Our target is the G8 domain of protein DDB_G0287365 from Dictyostelium discoideum: KSWKKLKLPIKGESINITTPILMDIKPPDLDVIRIFDKGMLVWKHINNLELRVKAILIYDGGQLIIGSEQCKFKYKATITLIGDSIYTEINQTINGNEYGQKVIGIDNGGTIELHSEVTKTTWTKLIS

We start from this antibody Fv, numbered sequentially along each chain: VH: QVQLQQSGPRLVRPSQTLSLTCAISGDSISASLISWSWIRQSPSRGLEWLGRTFYSEGPDNDYAVSVKSRITVNPDTSRNQFTLQLNSVTPEDTALYYCARYQPFRRYFDIWGQGTLVTVSS VL: QSALTQPASVSGSPGQSITISCTGTSSEVRNYNGVSWYQQHPDKAPKVLLYEVKKRSSGVSSRFSGSKSGNTASLTISGLQAEDQADYHCSSKGSVYTWVFGGGTKLTVL

Here is the predicted structure of the unmutated complex.
């Protein structure tokens, strides 16, 4: 389902993703994204698509997808982990495991798939 | 107030299809962040999860391995209900059948139907 | 067949505390907090008591508490009362998008 065709979240919102979502536009800065059950967040194959978020938690069958083995991602995708220690000092937890405040946490049943035409690893830029 | 009301026959012959209906009031079968399950109970096996439907742009169903070859769960958005079909039943399928709503965020079955005792015998 | 193991029965006297165990695999219990507990009185549908191992559902008495250690989740009922006499079931995930229940425990209040 295209993010453009959904009610967009508001700045600072935490969202739960339980159905497949195609990220085809830059959303506003978000708090926590939880991807679980049948949730799947997929980057559209376009350049310079950025997600700015405090944390992403992926569990219980949730998936985060940037490219696939059959259709490798050839553009720049950016995940920026943001945070304001004034507003939140709470560590992210999944299944009793603590992950810190600015994380991409992958727990039981969560999947992240990154398939690029280059050998670059996914990186995180912290913004205070 | 959400309620699940079950209906369907209580006696089914071996080799026939067991068919039950769960009608939903106070909530929508297509609501996000929930799913709808069938669970049965027998003295020998206790509670046994059978399958579910998760509705988004259409049904997305998952089934227990033990019944996967024989089960179908059918959502009906126009009637706000979902059905269980279990083919080729045997006396081992005799059980008290429940429908239930599942909350994936909180991870429990929060609303249950009243139960339907189905006997499979000649 | 249940993937989670519970004792078939437990008993206790009014005022005592009892504990019901639910043992599974590391993926069902140790590494997963989606364990829930249900109370079922005769001829009634199950009713959720606890979810996420230890969180109480709305309206559930604080006499019901939950914990886990290793591959075993536990339901503890303190201050046992006659109305607690019922069957108790635990539940967790099976494979992805599937669920399992324990075999159930009949609690008798003496």

All the structures here are computed rather than measured, so every effect on binding is a prediction.

The first step puts asparagine in place of light-chain Ser95, a CDR-L3 residue with no lasting contact to the target. Set against the starting design, our template for now, its predicted binding is judged about equivalent. The asparagine finds no partner either, which probably explains the indifference, and we keep the serine.

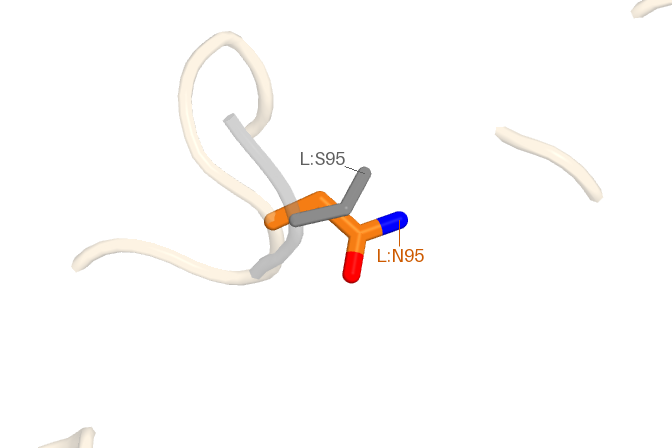
Asparagine (orange) replaces light-chain Ser95 (gray), with no target residue, otherwise shown in blue, near enough to draw. Dashes in these pictures mark polar contacts in a single prediction; the discussion ignores those that don't recur across predictions.

Next comes threonine in place of light-chain Asn33, which sits in CDR-L1, rests against target Asn95 and shares a backbone hydrogen bond with it. Introducing this substitution sharply lowers the predicted affinity. The antibody no longer has a reliable placement on the target, so we cannot read new contacts. Threonine branches close to the backbone and may disturb the local fit.

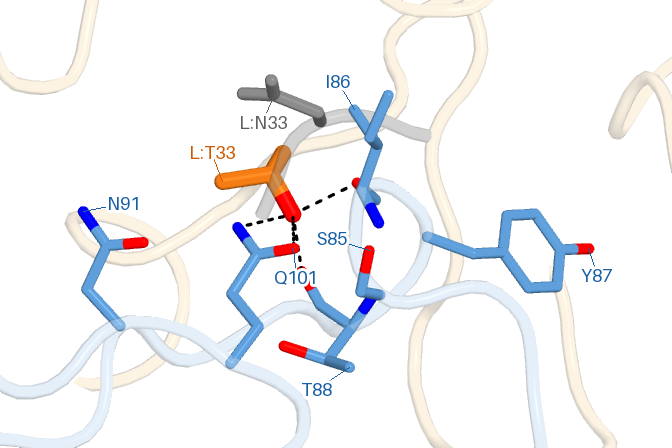
Threonine replaces light-chain Asn33, with the template overlaid, near target Ile86, Tyr87 and Thr88.

In CDR-L3, light-chain Lys93 hydrogen-bonds to target Asn108. It is glutamine in its place that we now evaluate, and the result is predicted to be a far looser binder than the template. No trustworthy pose emerges. Glutamine can donate a hydrogen bond too, so the reach or charge of lysine may be what matters.

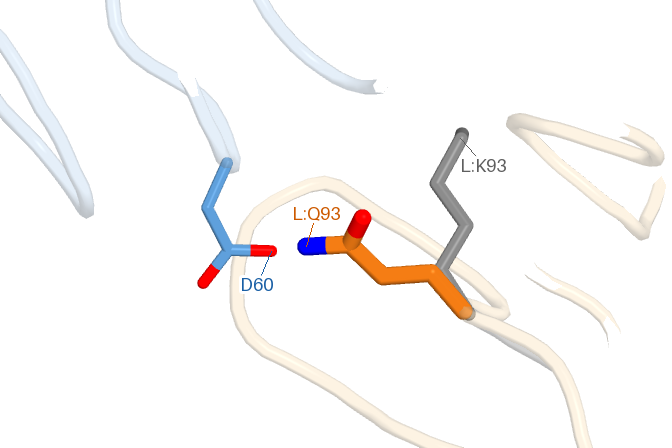
Glutamine replaces light-chain Lys93, with the template overlaid, near target Asp60.

Now take three substitutions together: leucine in place of heavy-chain Asp60, lysine in place of heavy-chain Phe105 and glycine in place of light-chain Asn31. The aspartate, in CDR-H2, forms a salt bridge with target Lys38. The phenylalanine, in CDR-H3, lies against target Asn16, Arg34 and Phe36, and the asparagine, in CDR-L1, has a backbone hydrogen bond with target Asn108. Under these substitutions, the computed affinity moves steeply downward, and the binding position becomes uncertain. Losing a charge pair, removing a ring or loosening a loop could each be responsible.

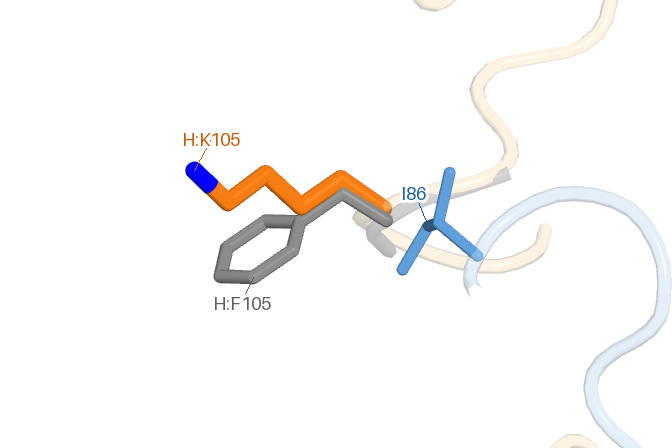
Lysine replaces heavy-chain Phe105, with the template overlaid, near target Ile86.

What about lysine in place of heavy-chain Phe105 alone, changing only the ring that meets target Asn16, Arg34 and Phe36? This variant is expected to bind far less avidly than the template. Again there is no dependable pose, but the chemistry suggests a reason: lysine gives up a flat packing surface and would bring positive charge beside target Arg34. This substitution suffices for a large loss, though that does not clear its earlier companions.

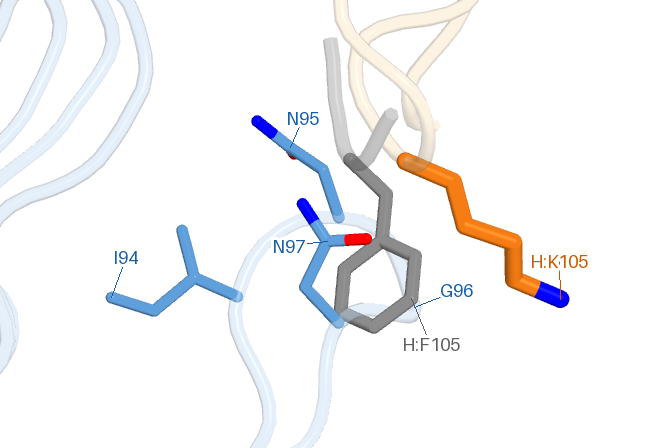
Lysine replaces heavy-chain Phe105, with the template overlaid, near target Ile94, Asn95, Gly96 and Asn97.

We turn to arginine in place of light-chain Tyr97. This CDR-L3 tyrosine nestles against target Asp37, Lys38 and Gly61, and hydrogen-bonds to the backbone of Asp37 and Gly61. Compared with the template, the variant's predicted binding is judged far worse, and the model cannot place it convincingly. Arginine might seem a good partner for target Asp37, but it probably cannot copy a rigid ring that both packs and positions a hydroxyl.

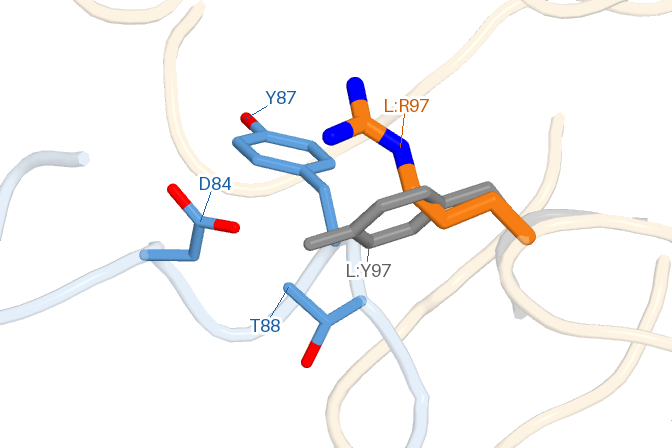
Arginine replaces light-chain Tyr97, with the template overlaid, near target Asp84, Tyr87 and Thr88.

The next step combines tyrosine in place of heavy-chain Arg52, glycine in place of heavy-chain Phe105 and leucine in place of light-chain Asn33. The arginine, in CDR-H2, makes a salt bridge with target Asp37, although it lies near the like charge of target Lys38. The phenylalanine covers the patch around target Phe36, and the asparagine meets target Asn95. Introducing all three greatly lowers the modelled affinity and leaves no credible pose. Two of these positions have already been sensitive on their own, so we learn little about the arginine.

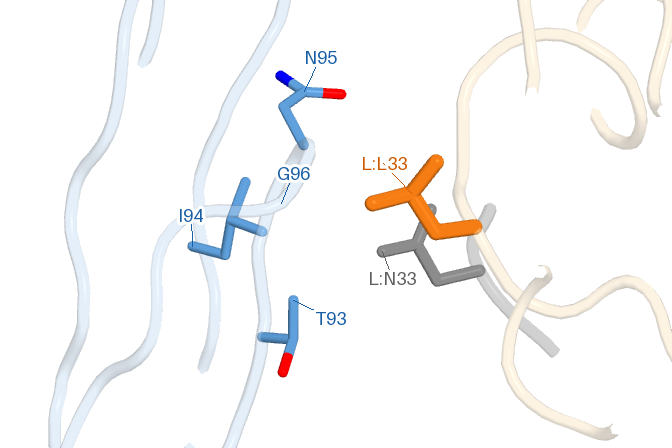
Leucine replaces light-chain Asn33, with the template overlaid, near target Thr93, Ile94, Asn95 and Gly96.

Back at the ring that meets target Asp37, Lys38 and Gly61, it is asparagine in place of light-chain Tyr97 that we evaluate. The prediction is a far looser binder than the template, with no settled position on the target. Asparagine can form hydrogen bonds, but is probably too short to reach the same backbone groups or fill the ring's space. Our template is still the starting design.

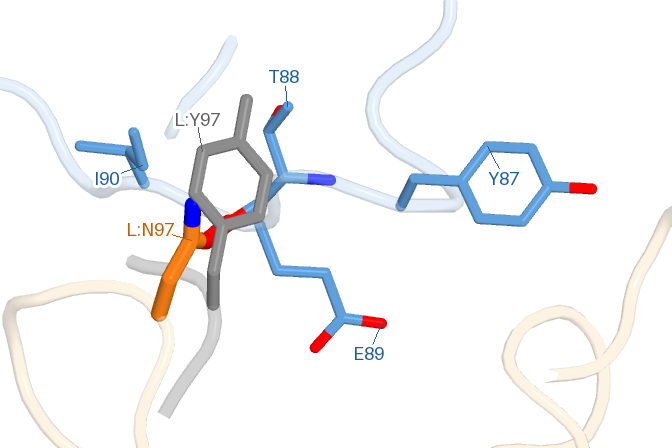
Asparagine replaces light-chain Tyr97, with the template overlaid, near target Tyr87, Thr88, Glu89 and Ile90.

Now consider leucine in place of heavy-chain Pro104, a CDR-H3 residue lying against target Phe36 and Asp37. Under this substitution, the predicted affinity moves strongly upward, and the variant becomes our template. Leucine contacts target Thr18 and Asp37, and the effects spread. Heavy-chain Glu57 gains a salt bridge with target Lys1, while heavy-chain Leu33, Ser56 and Arg107 lose their packing against target Thr18, Thr19 and Tyr59, respectively. Perhaps a larger hydrophobic side chain, on a backbone freed from proline's constraint, lets the antibody seat itself better.

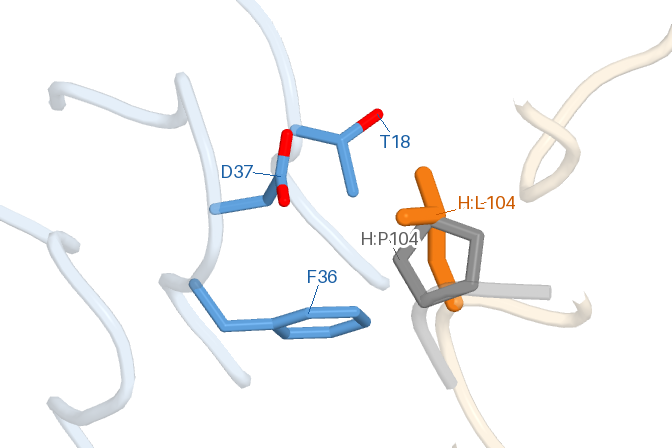
Leucine replaces heavy-chain Pro104 beside target Thr18, Phe36 and Asp37.

On this template we try three light-chain substitutions: aspartate in place of Asn33, proline in place of Ser57 and glutamate in place of Tyr97. The serine, in CDR-L2, has no regular target partner, whereas the asparagine holds target Asn95 and the tyrosine meets target Asp37, Lys38 and Gly61. The variant is expected to bind much less avidly than the template, and its pose is unreliable. Losing the ring and adding negative charge near target Asp37 and Asp60 are plausible causes, though we cannot divide the blame.

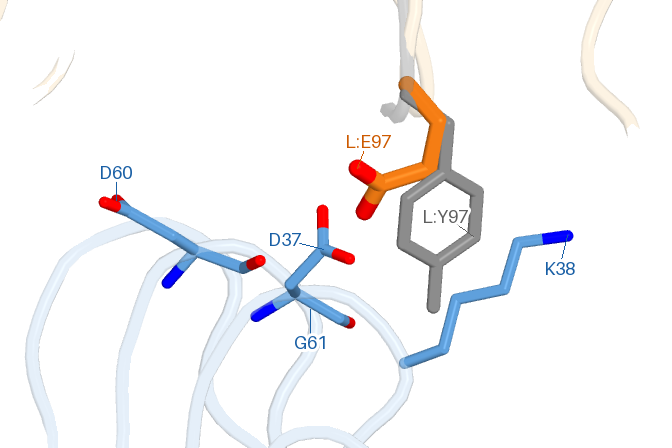
Glutamate replaces light-chain Tyr97 beside target Asp37, Lys38, Asp60 and Gly61.

Next is serine in place of heavy-chain Arg106, which belongs to CDR-H3 but makes no consistent contact with the target. Weighed against the template, its predicted binding is judged slightly better, and we carry the serine forward. It makes no consistent contact either, so the contacts do not explain this small gain.

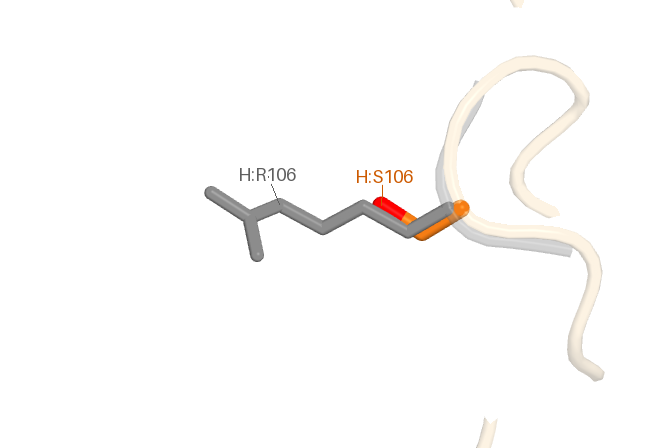
Serine replaces heavy-chain Arg106, with no target residue near enough to draw.

In CDR-H1, we put aspartate in place of heavy-chain Ser32, which has no stable target partner. Introducing it keeps the computed affinity about where it was. The aspartate only grazes target Thr18, probably too lightly to matter, and heavy-chain Glu57 loses its salt bridge with target Lys1 at no evident net cost. The template stays as it is.

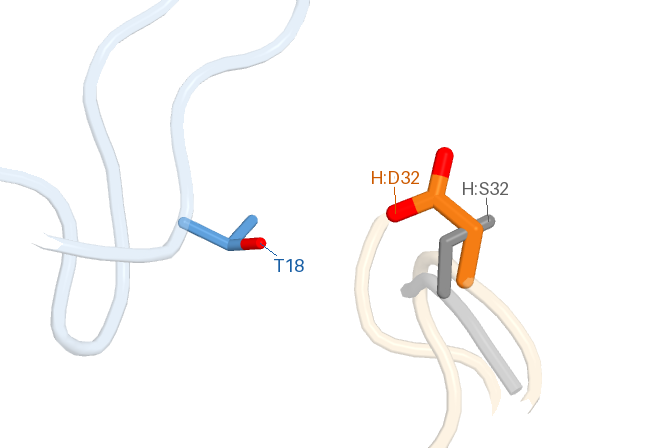
Aspartate replaces heavy-chain Ser32 near target Thr18.

Now it is a trio that we evaluate: tryptophan in place of heavy-chain Glu57, asparagine in place of light-chain Ser27 and glutamate in place of light-chain Tyr32. The original glutamate, in CDR-H2, lies against target Lys1 and pairs with its charge. In CDR-L1, the serine just brushes target Asn108, and the tyrosine lightly meets target Asp60, Asn95 and Asn108. The result is predicted to be a far looser binder than the template.

Yet the tryptophan spreads across target Lys1, Leu6, Thr19, Pro20 and Ile21, and hydrogen-bonds to the backbone of Pro20. Heavy-chain Ser56 regains target Thr19, and heavy-chain Leu33 shifts from target Asn16 to Thr18. Against that, heavy-chain Phe54 loses target Thr18 and Thr19, the new asparagine has no lasting contact, and the new glutamate sits near the like charge of target Asp60. Repulsion and lost packing may outweigh what the tryptophan adds, but no single substitution is isolated here.

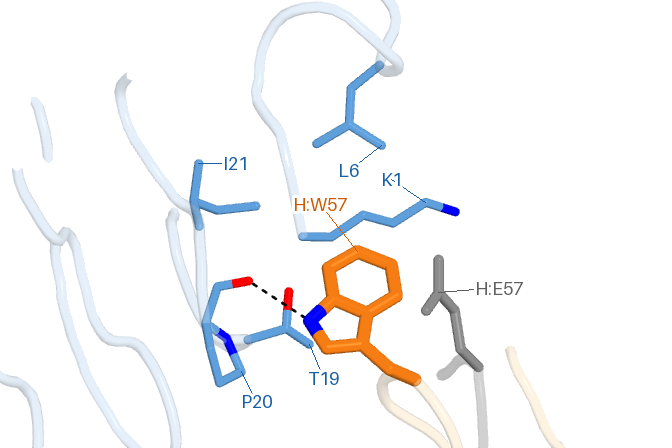
Tryptophan replaces heavy-chain Glu57 beside target Lys1, Leu6, Thr19, Pro20 and Ile21.

We return to aspartate in place of heavy-chain Ser32, now with aspartate in place of light-chain Glu28, in CDR-L1, and asparagine in place of light-chain Ser95. None of the old residues steadily touches the target. This variant is expected to bind about as well as the template, which we retain. The heavy-chain aspartate skims target Thr18, and both light-chain positions remain unengaged. Heavy-chain Ser56 picks up target Thr19 and heavy-chain Glu57 gains a salt bridge with target Lys5, apparently to little net effect.

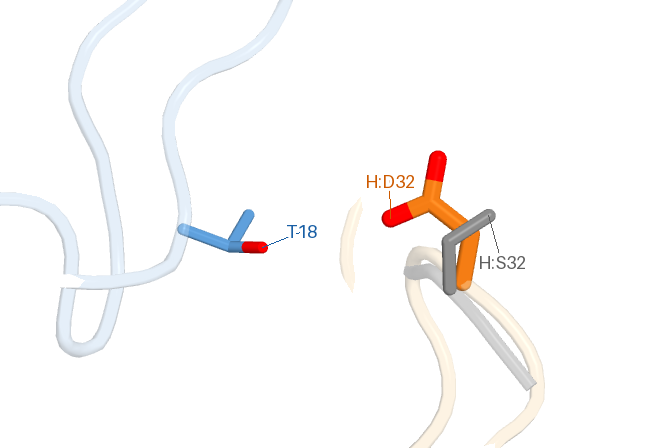
Aspartate stands in place of heavy-chain Ser32, with target Thr18 drawn alongside.

Take again aspartate in place of both heavy-chain Ser32 and light-chain Glu28, this time with glycine in place of light-chain Arg30, in CDR-L1. Here too, the old residues have no lasting target contacts. Under this combination, the predicted affinity moves slightly upward, and we keep all three. The heavy-chain aspartate again only grazes target Thr18, and the other two find no partner, so the contacts offer no explanation. The glycine is the new ingredient, but it is never tested alone.

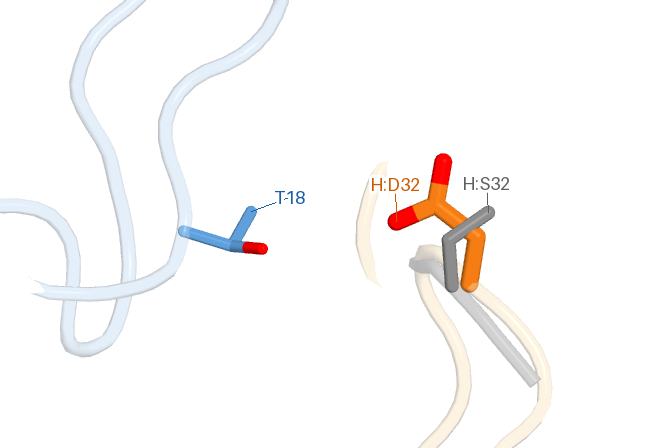
Target Thr18 is shown near the aspartate that replaces heavy-chain Ser32.

That gives us the best design of the run: VH: QVQLQQSGPRLVRPSQTLSLTCAISGDSISADLISWSWIRQSPSRGLEWLGRTFYSEGPDNDYAVSVKSRITVNPDTSRNQFTLQLNSVTPEDTALYYCARYQLFSRYFDIWGQGTLVTVSS VL: QSALTQPASVSGSPGQSITISCTGTSSDVGNYNGVSWYQQHPDKAPKVLLYEVKKRSSGVSSRFSGSKSGNTASLTISGLQAEDQADYHCSSKGSVYTWVFGGGTKLTVL

It carries heavy-chain Asp32, Leu104 and Ser106, with light-chain Asp28 and Gly30. It is predicted to bind far better than the starting antibody, with moderate confidence in the modelled interface.

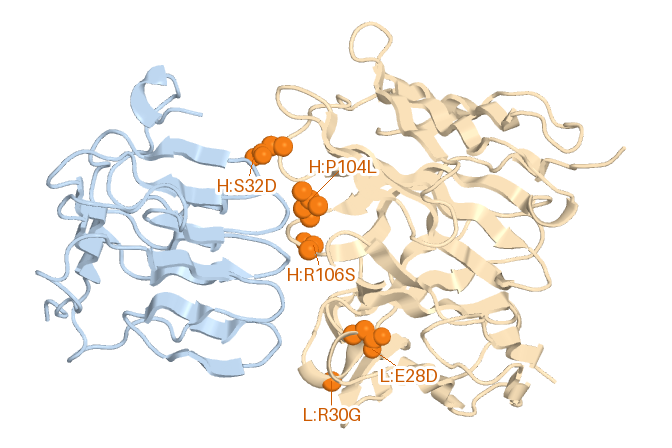
The whole final complex shows the target in pale blue and the antibody in pale orange, with side chains that differ from the start as orange spheres.

So what does this target want? The predictions favor aromatic rings at heavy-chain Phe105, against target Asn16, Arg34 and Phe36, and at light-chain Tyr97, which also hydrogen-bonds to the backbone of target Asp37 and Gly61. They favor keeping light-chain Asn33 for target Asn95 and light-chain Lys93 for target Asn108, where even the polar replacements tried are very costly. And they favor leucine over proline at heavy-chain position 104, beside target Asp37, the one substitution giving a large predicted gain.

Around these positions, the models retain complementary charges: heavy-chain Arg52 with target Asp37, heavy-chain Asp60 and Asp62 with target Lys38, and heavy-chain Arg107 with target Asp60. Heavy-chain Phe54 adds packing against target Thr18, Thr19 and Lys38, although none of these supporting residues is tested alone. Substitutions confined to positions with little target contact change predicted binding slightly at most. The predictions argue against trading the key rings for charged or small side chains and, more tentatively, against placing like charges together or adding bulk at the expense of existing packing.